The target is a DOD-type homing endonuclease domain-containing protein from the Parcubacteria group.

Target sequence: MPFSPRANLKIQIPSWIISNKKYIVRYLRGLYEAEGSYSVHKPTYTYKVRFSNSNISMLENVSKLVTKIGFHPHRSKKMIQLSKKNEVLKFLKLIQFRKY

Starting nanobody, numbered sequentially along the chain: QVQLQESGGGLVQAGGSLRLSCAASGTISSFNTVGWYRQAPGKEREFVATIFNTGSTYYADSVKGRFTISRDNAKNTVYLQMNSLKPEDTAVYYCAVSREYSIRRLSVFDYWGQGTQVTVSS

Folding the sequences together gives this model.
């Protein structure tokens, strides 16, 4: 099935996930493993972790969850990004997005 | 500025094995992620496997246990060993590289090979 009709599909997060940081982290881990990417390159001071998705509701949900667990993501049209060194390193450790 | 060349595709009977190679014209170790994707006629390109420059590997559920991705930095080459092949594995297989670490997000891959056909007959 094409993804275009699903770009506007409203996606609800089960309330039991939102109520607990441990569940939020596991939920985010799955999403970032599927749709995330990161860069860490010390010589150029490059620290980024990104989540990209064409579904606006999904981007809003991820932005809210990442904020709720203590981070300050920047949102663009189809992407959410953390780019502050300490936040990137903390976030990668927290969700256990595999080794960089 | 890297060119990728896949090889090792062909026709094989179900249950057989093939080893795909992806040779790079540039230094493959300068890329954080190397991946294999495949595309069957009429379907979207789908994730098969990735390997990070750290050695970490990741696989699609449909190939886990049957396929093994590996890299040889001295030969500037990445391999995909495909065992226990099934007709469902029939596709054009592409290698790709990214300067980012990503398990399977298609859009992060900057350079792609032209592909090699794998056909698994029943």
């Amino acid at each position: 099935m094409p993804f275009s009709p699903r770009a506007n599909l409203k996606i609800q997060i089960p309330s039991w996930i939102i109520s607990n940081k441990k569940y939020i982290v596991r939920y985010l881990r799955g999403l970032y493993e599927a749709e995330g990417s990161y860069s860490v390159h010390k010589p150029t001071y490059t620290y980024k972790v990104r989540f990209s998705n064409s579904n606006i509701s999904m981007l809003e949900n991820v932005s809210k969850l990442v904020t709720k667990i203590g981070f300050h993501p920047h949102r663009s049209k189809k992407m959410i990004q953390l780019s502050k060194k300490n936040e990137v390193l903390k976030f990668l450790k927290l969700i256990q997005f595999r080794k960089y | 500025q890297v060119q990728l060349q896949e090889s090792g595709g062909g026709l094989v009977q179900a249950g057989g094995s093939l080893r795909l190679s992806c040779a790079a014209s540039g230094t493959i170790s300068s890329f954080n992620t190397v991946g294999w994707y495949r595309q069957a006629p009429g379907k979207e390109r789908e994730f098969v496997a990735t390997i990070f420059n750290t050695g970490s590997t990741y696989y699609a559920d449909s190939v886990k246990g049957r396929f093994t991705i590996s890299r040889d930095n001295a030969k500037n080459t990445v391999y995909l060993q495909m065992n226990s092949l099934k007709p469902e594995d029939t596709a054009v297989y592409y290698c790709a590289v990214s300067r980012e670490y990503s398990i399977r997000r298609l859009s992060v891959f900057d350079y792609w090979g032209q592909g090699t056909q794998v056909t698994v007959s029943s």

All structures and binding effects described here come from computational prediction, not from experiments.

## Variant 1

Y58S/R104T scores below the starting design. Binder Y58 in CDR2 originally grazes target R98 and K99, while R104 in CDR3 lies lightly against target E33 and A34. The variant has no reliable pose. Shortening both side chains may cost more than their faint contacts suggest, and the start remains the running best.

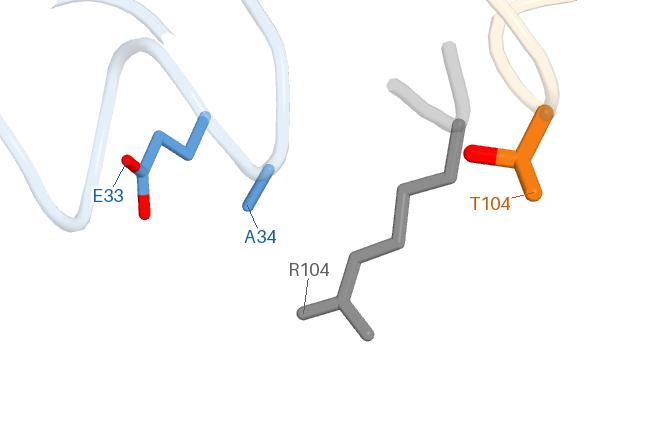
R104T near target E33 and A34, with the old side chain gray, the new one orange and target residues blue. In every panel, a dashed line is a polar contact in that particular model; the text follows the consensus of the predictions, so the two can differ.

## Variant 2

Y101F/R104F is predicted to be harmful. In CDR3, Y101 pairs its backbone with target Y38 and packs against that residue. Phenylalanine keeps the ring, whereas at binder position 104 it removes a positive charge near target E33. The latter seems the bigger disturbance, but no dependable pose is available to check this.

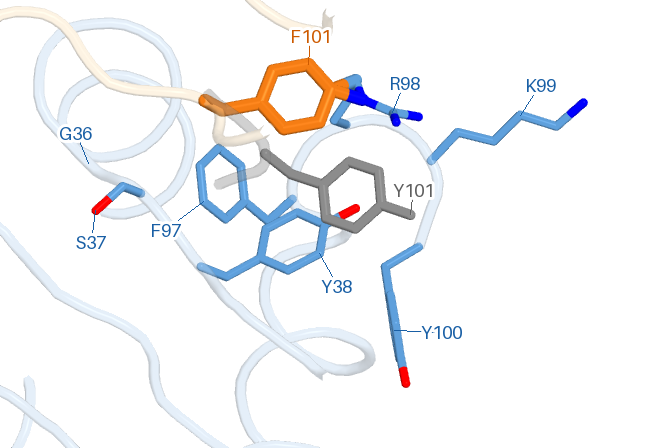
Y101F with target Y38, F97 and R98 among the surrounding residues.

## Variant 3

V34A/S102A scores level with the start, which stays the running best. V34 in CDR1 has no persistent target contact. S102 in CDR3 hydrogen-bonds to the backbone of target G36 and rests on S37. Alanine cannot offer a side-chain hydrogen bond, so the hydroxyl may be dispensable, though the variant's placement is uncertain.

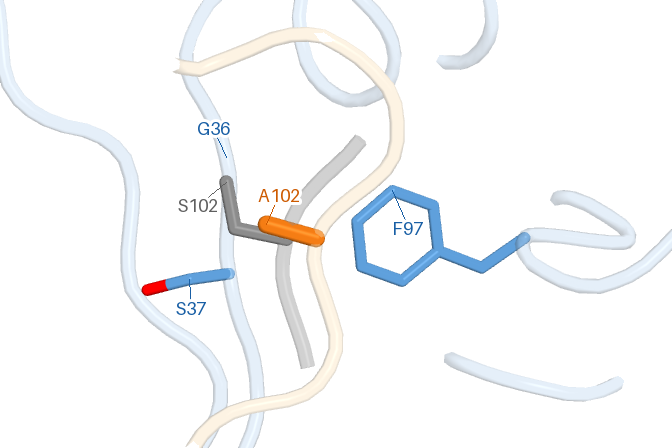
S102A beside target G36, S37 and F97.

## Variant 4

S56K/Y58V/R104D/V108L underperforms the start in silico. All four binder positions are peripheral: S56 and Y58 brush target K99, R104 brushes E33, and V108 brushes S37. The pose is unresolved, but repulsion is plausible, since the substitutions put lysine near a target lysine and aspartate near a target glutamate.

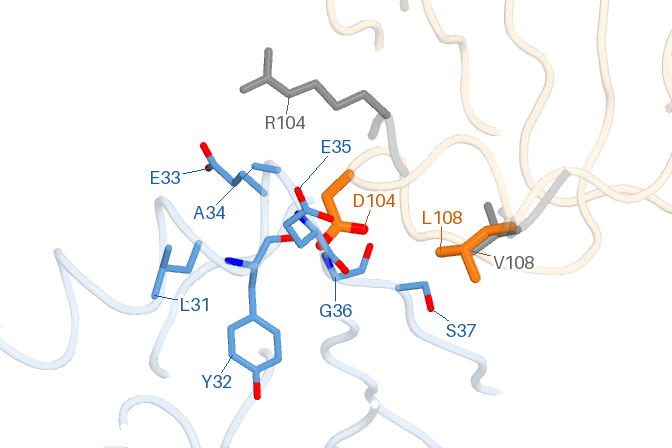
R104D/V108L laid onto the earlier design's pose, with target residues L31 through S37.

## Variant 5

With S102A/R105K, predicted affinity increases sharply. In CDR3, R105 packed on target E35 and S52. K105 instead lies along target E35 and G36, hydrogen-bonding to the E35 backbone and to S37 and S52. Its compact ammonium group may fit among these oxygens better than a broad guanidinium.

Binder A102 gives up serine's hydrogen bond and makes only light contact. Elsewhere, binder E100 gains packing on target S39, and binder R104 pairs backbones with target E33. Variant 3 hints that lysine drives the gain, but does not isolate it. Both substitutions enter the running best.

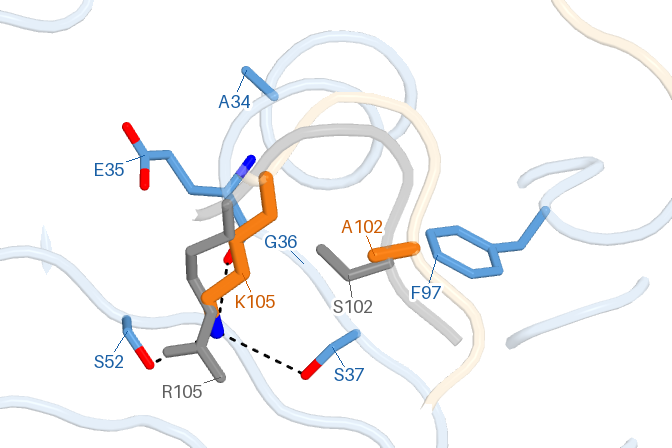
R105K/S102A with target E35, G36, S37 and S52.

## Variant 6

E100Q/Y101S scores far below the running best. Binder E100 forms a salt bridge with target R50, hydrogen-bonds to S37 and packs on S37 and S39. Glutamine removes the charge, while serine removes the neighbouring ring that covers target Y38. Either could loosen CDR3 from this strand, and no convincing pose emerges.

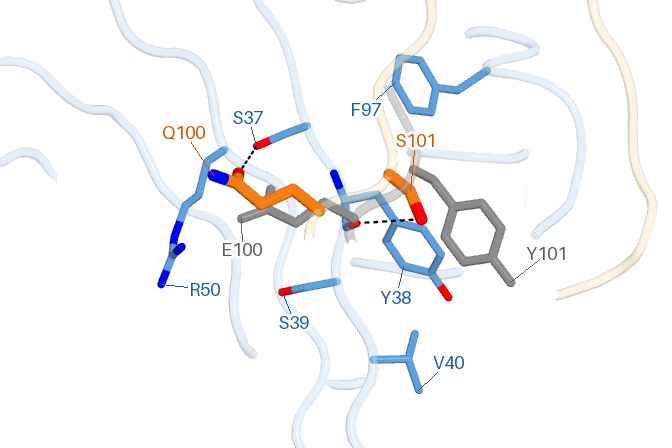
E100Q/Y101S near target S37, Y38, S39 and R50.

## Variant 7

S56N/E100D outperforms the running best in silico and replaces it. Binder D100 gives up glutamate's salt bridge to target R50 and hydrogen bond to S37, and instead hydrogen-bonds to S39, on which it still packs. In CDR2, N56 packs on target K99 where serine bonded to that backbone, and Y58 gains a bond to the target Q96 backbone.

The shorter acid may let CDR3 sit more comfortably against the strand, although N56 could share the credit. Losing a salt bridge need not mean a poorer design.

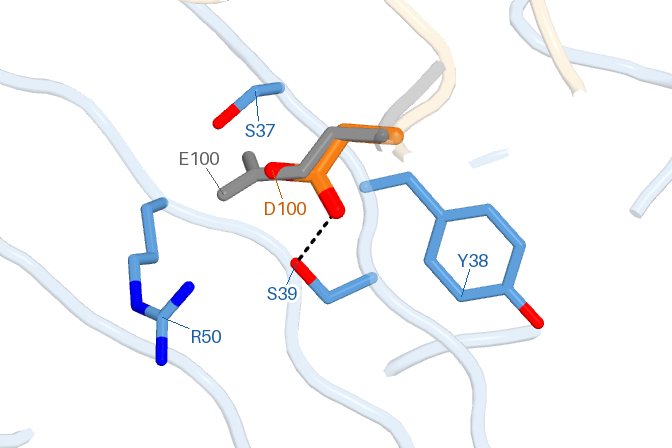
E100D with target S37, Y38, S39 and R50.

## Variant 8

V34A/D100E is inferior to the running best by the score. Binder position 34 stays clear of the target with either residue. E100 recovers its links to target S37 and R50 but drops the S39 hydrogen bond. In CDR2, F52 also loses its packing on target F97, and Y58 its bond to target Q96. Since V34A was part of a neutral pair earlier, the longer acid is the likelier cause.

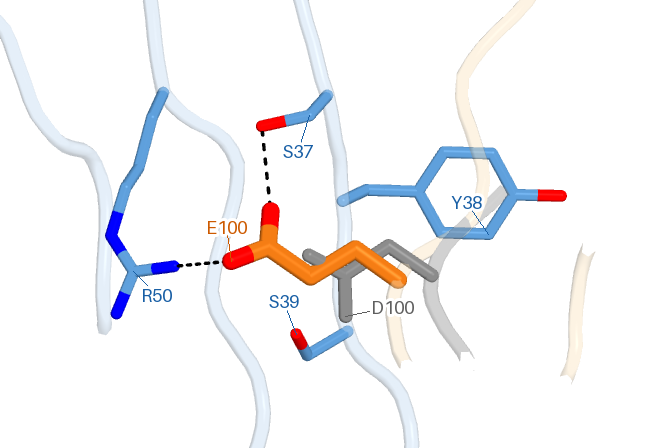
D100E beside target S37, Y38, S39 and R50.

## Variant 9

R99K/Y101F/I103R/D110A is predicted to be helpful, and all four CDR3 substitutions are carried forward. I103 only packed on target E33 and F97. R103 forms a salt bridge with target E33, packs on E33 and Y100, and hydrogen-bonds to the Q96 and F97 backbones. Arginine seems well suited here, combining a long stem for packing with a charged, bond-donating tip.

Binder F101 keeps the backbone pairing and packing with target Y38 and adds packing on R98, while binder positions 99 and 110 have no lasting contact before or after. CDR2 shifts too: F52 moves from target F97 to R98, N56 stops packing on target K99, and Y58 releases target Q96. No substitution can be credited alone.

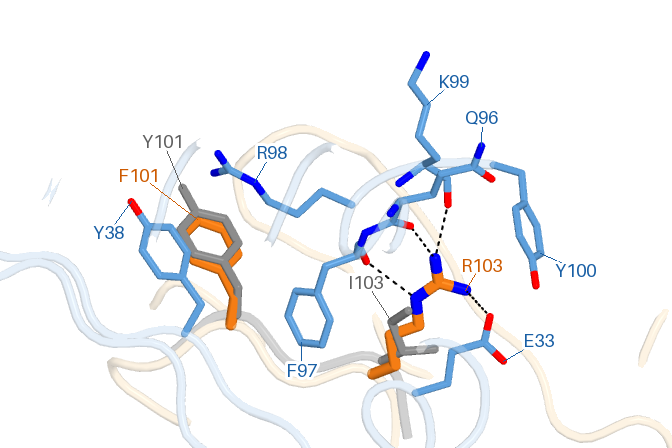
Y101F/I103R with target E33, Y38 and Q96 through Y100.

## Variant 10

N56S/Y58S/D100E/A102V lowers predicted affinity substantially. In the running best, binder N56 hydrogen-bonds to the target R98 backbone, and Y58 to those of R98 and K99. The serines lose these bonds, with S56 resting on target Y100 and S58 bonding to E33.

Binder E100 again trades the bond to target S39 for S37 and R50, and V102 presses on target S37. Binder R103 loses its salt bridge to target E33 and its bond to Q96, while K105 exchanges its bond to the target E35 backbone for a salt bridge. The new contacts apparently cannot repay the disrupted network.

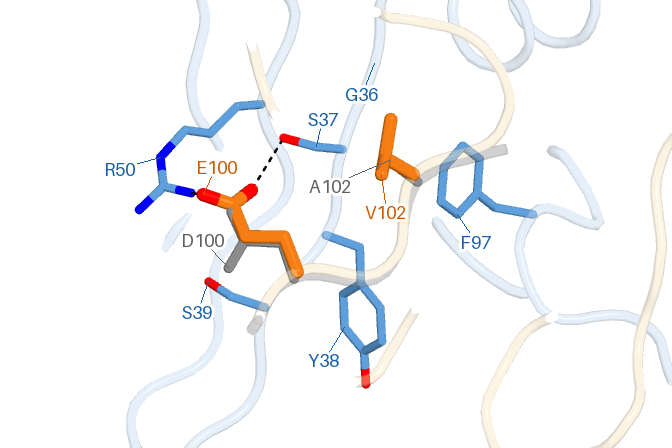
D100E/A102V with target G36 through S39, R50 and F97.

## Variant 11

T54I/G55N scores well below the running best. Neither CDR2 position holds a steady target contact before or after, so contacts do not explain the result. Replacing glycine might strain the loop, but that is conjecture.

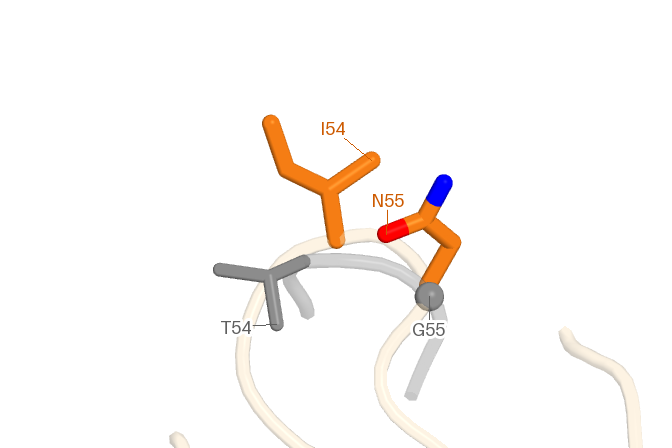
T54I/G55N, with no target residue close enough to be drawn.

## Variant 12

Y58K/F101Y/A102Q/K105L is predicted to be very harmful, and gives no trustworthy pose. Leucine cannot supply binder K105's hydrogen bonds to target E35, S37 and S52. Glutamine may crowd target G36 and S37, and lysine replaces binder Y58 beside the positively charged target R98 and K99. Restoring the hydroxyl at binder position 101 looks mild by comparison.

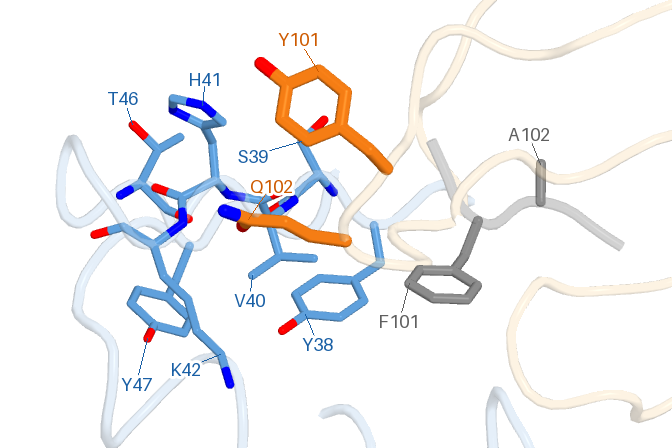
F101Y/A102Q laid onto the earlier design's pose, with target Y38 through K42, T46 and Y47.

## Variant 13

F101L/R104I underperforms heavily in silico. Leucine lacks the flat ring that binder F101 lays against target Y38 and R98, and isoleucine removes the positive charge near target E33. The model cannot place this variant with confidence, so either loss may be responsible.

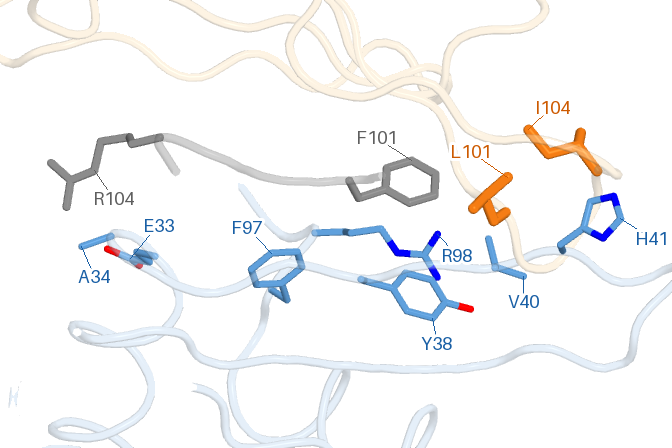
F101L/R104I laid onto the earlier design's pose, with target E33, A34, Y38 and R98.

## Variant 14

With F101Y/R103Q, predicted affinity decreases. Binder Y101 reproduces phenylalanine's contacts with target Y38 and R98. Q103 packs on target E33 and F97 and keeps the F97 backbone bond, but loses the E33 salt bridge, the Q96 bond and the Y100 packing. Binder Y58 gains a bond to the target F97 backbone, evidently without compensating. The contacts point to arginine's charge and reach as the missing features.

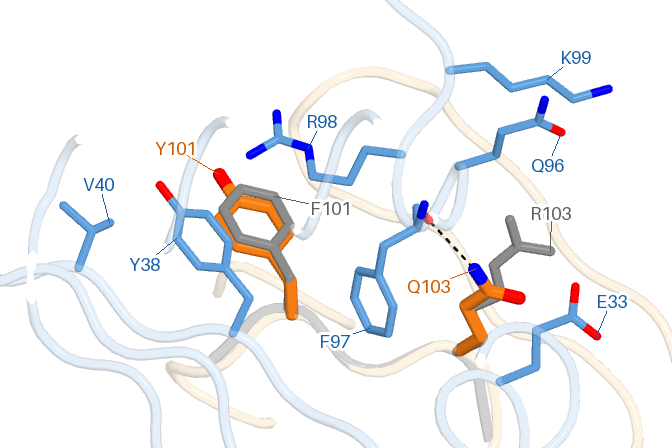
F101Y/R103Q with target E33, Y38, Q96, F97 and R98.

## Variant 15

F52L/K99S/D100E/F101Y is far inferior to the running best by the score. Binder F52 packs on target R98, where an aromatic face may suit arginine better than leucine does. Binder K99 has no stable contact, and the other substitutions restore the original residues facing target Y38 and S39. With the pose uncertain, the lost ring and longer acid are only suspects.

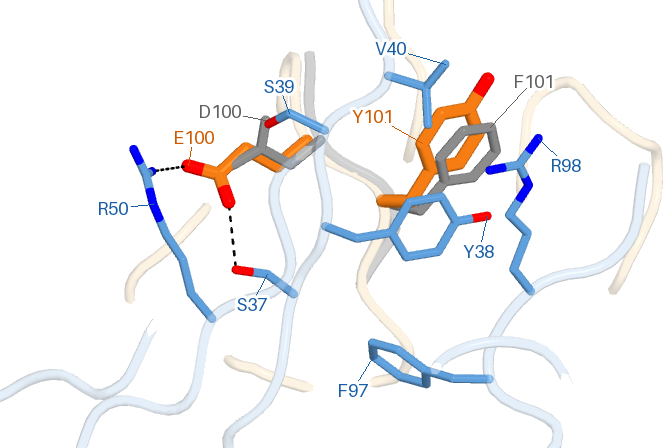
F101Y/D100E with target S37 through V40, R50 and R98.

## Variant 16

F52L/R103T/K105R/V108I brings a large drop in predicted affinity and no credible pose. Binder F52 loses its ring beside target R98, and threonine is too short and uncharged to replace R103 at target E33. Arginine also displaces the lysine bonded to target E35, S37 and S52. These probably outweigh the conservative substitution at binder V108, which only skims target S37.

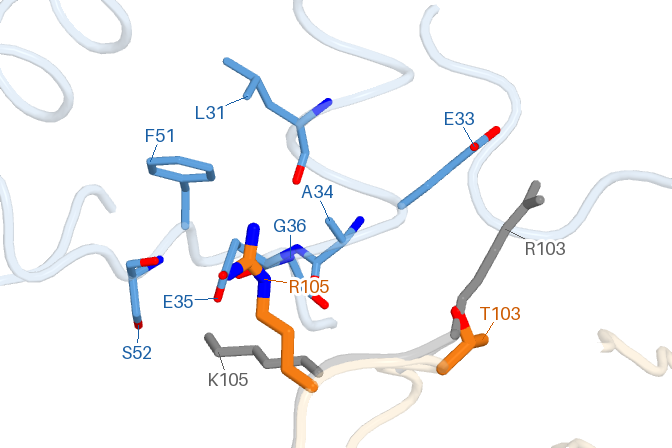
K105R/R103T laid onto the earlier design's pose, with target E33 through G36 and S52.

## Variant 17

T57Y/Y58F/R104K/K105R scores far below the running best. Binder positions 57 and 104 keep their faint contacts, with target Y100 and with E33 and A34 respectively. F58, lacking a hydroxyl, loses the hydrogen bonds to the target R98 and K99 backbones.

Binder R105 forms a salt bridge with target E35 and bonds to the S52 backbone, but gives up lysine's bonds to S37 and the E35 backbone. Keeping the charge may therefore be insufficient, though the lost tyrosine hydroxyl could matter as much.

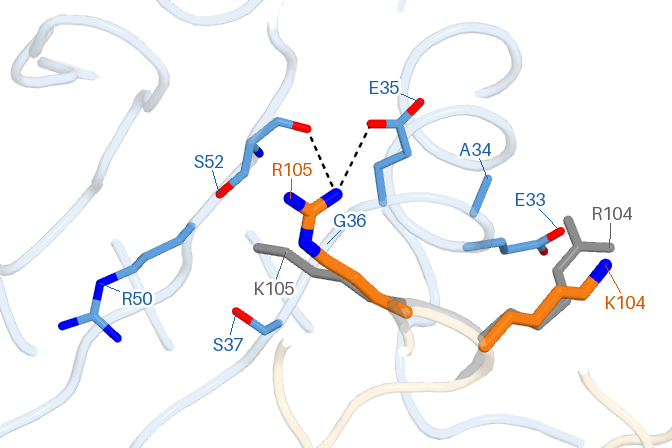
K105R/R104K with target E33 through S37, R50 and S52.

## Variant 18

N56L/T57S/D100S/K105V is predicted to be severely harmful. Leucine and valine cannot form side-chain hydrogen bonds in place of binder N56 at target R98 or binder K105 at target E35, S37 and S52. Serine removes the carboxylate facing target S39, while binder T57 only grazes target Y100. No pose is well supported, plausibly because several polar anchors disappear together.

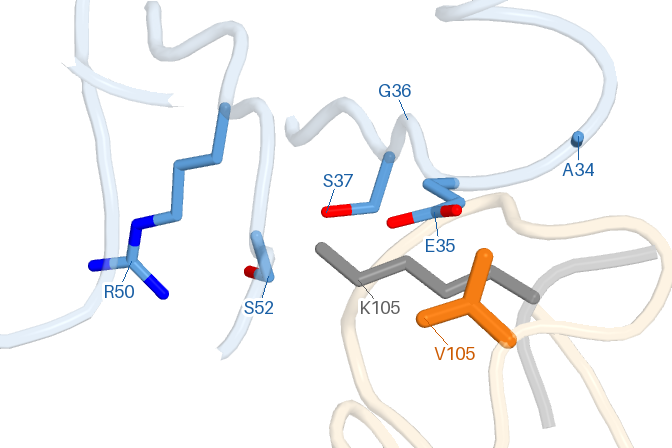
K105V with target E35, G36, S37 and S52.

## What the target wants

The best design overall is variant 9, which scores far above the start and has a confidently predicted interface. It carries S56N/R99K/E100D/Y101F/S102A/I103R/R105K/D110A.

Final sequence: QVQLQESGGGLVQAGGSLRLSCAASGTISSFNTVGWYRQAPGKEREFVATIFNTGNTYYADSVKGRFTISRDNAKNTVYLQMNSLKPEDTAVYYCAVSKDFARRKLSVFAYWGQGTQVTVSS

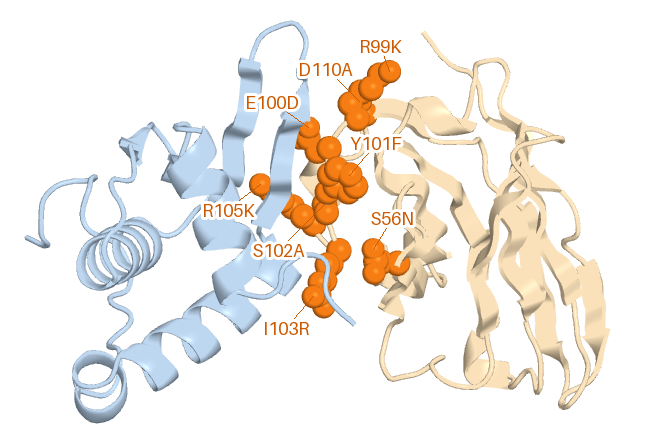
The final complex, with the target pale blue, the binder pale orange and side chains that differ from the start as orange spheres.

The predictions favor a CDR3 that follows the target from E33 to S39. Binder position 100 prefers a short acid bonded to target S39, even at the cost of the R50 salt bridge. Position 101 suits an aromatic residue that pairs backbones with target Y38 and packs on Y38 and R98, with no clear choice between phenylalanine and tyrosine. Position 102 appears best kept small. Arginine at 103 links target E33 to the Q96 and F97 backbones, and lysine at 105 fits among target E35, S37 and S52.

In CDR2, the models favor F52 against target R98, with N56 and Y58 hydrogen-bonding to the backbone of that target loop.

They disfavor returning to glutamate at binder position 100, losing the rings at 52 or 101, replacing Y58, R103 or K105, and altering the T54/G55 pair. Every variant that replaces binder R104 also scores lower, despite its light contact. Because the substitutions all came in groups, these preferences remain inferences.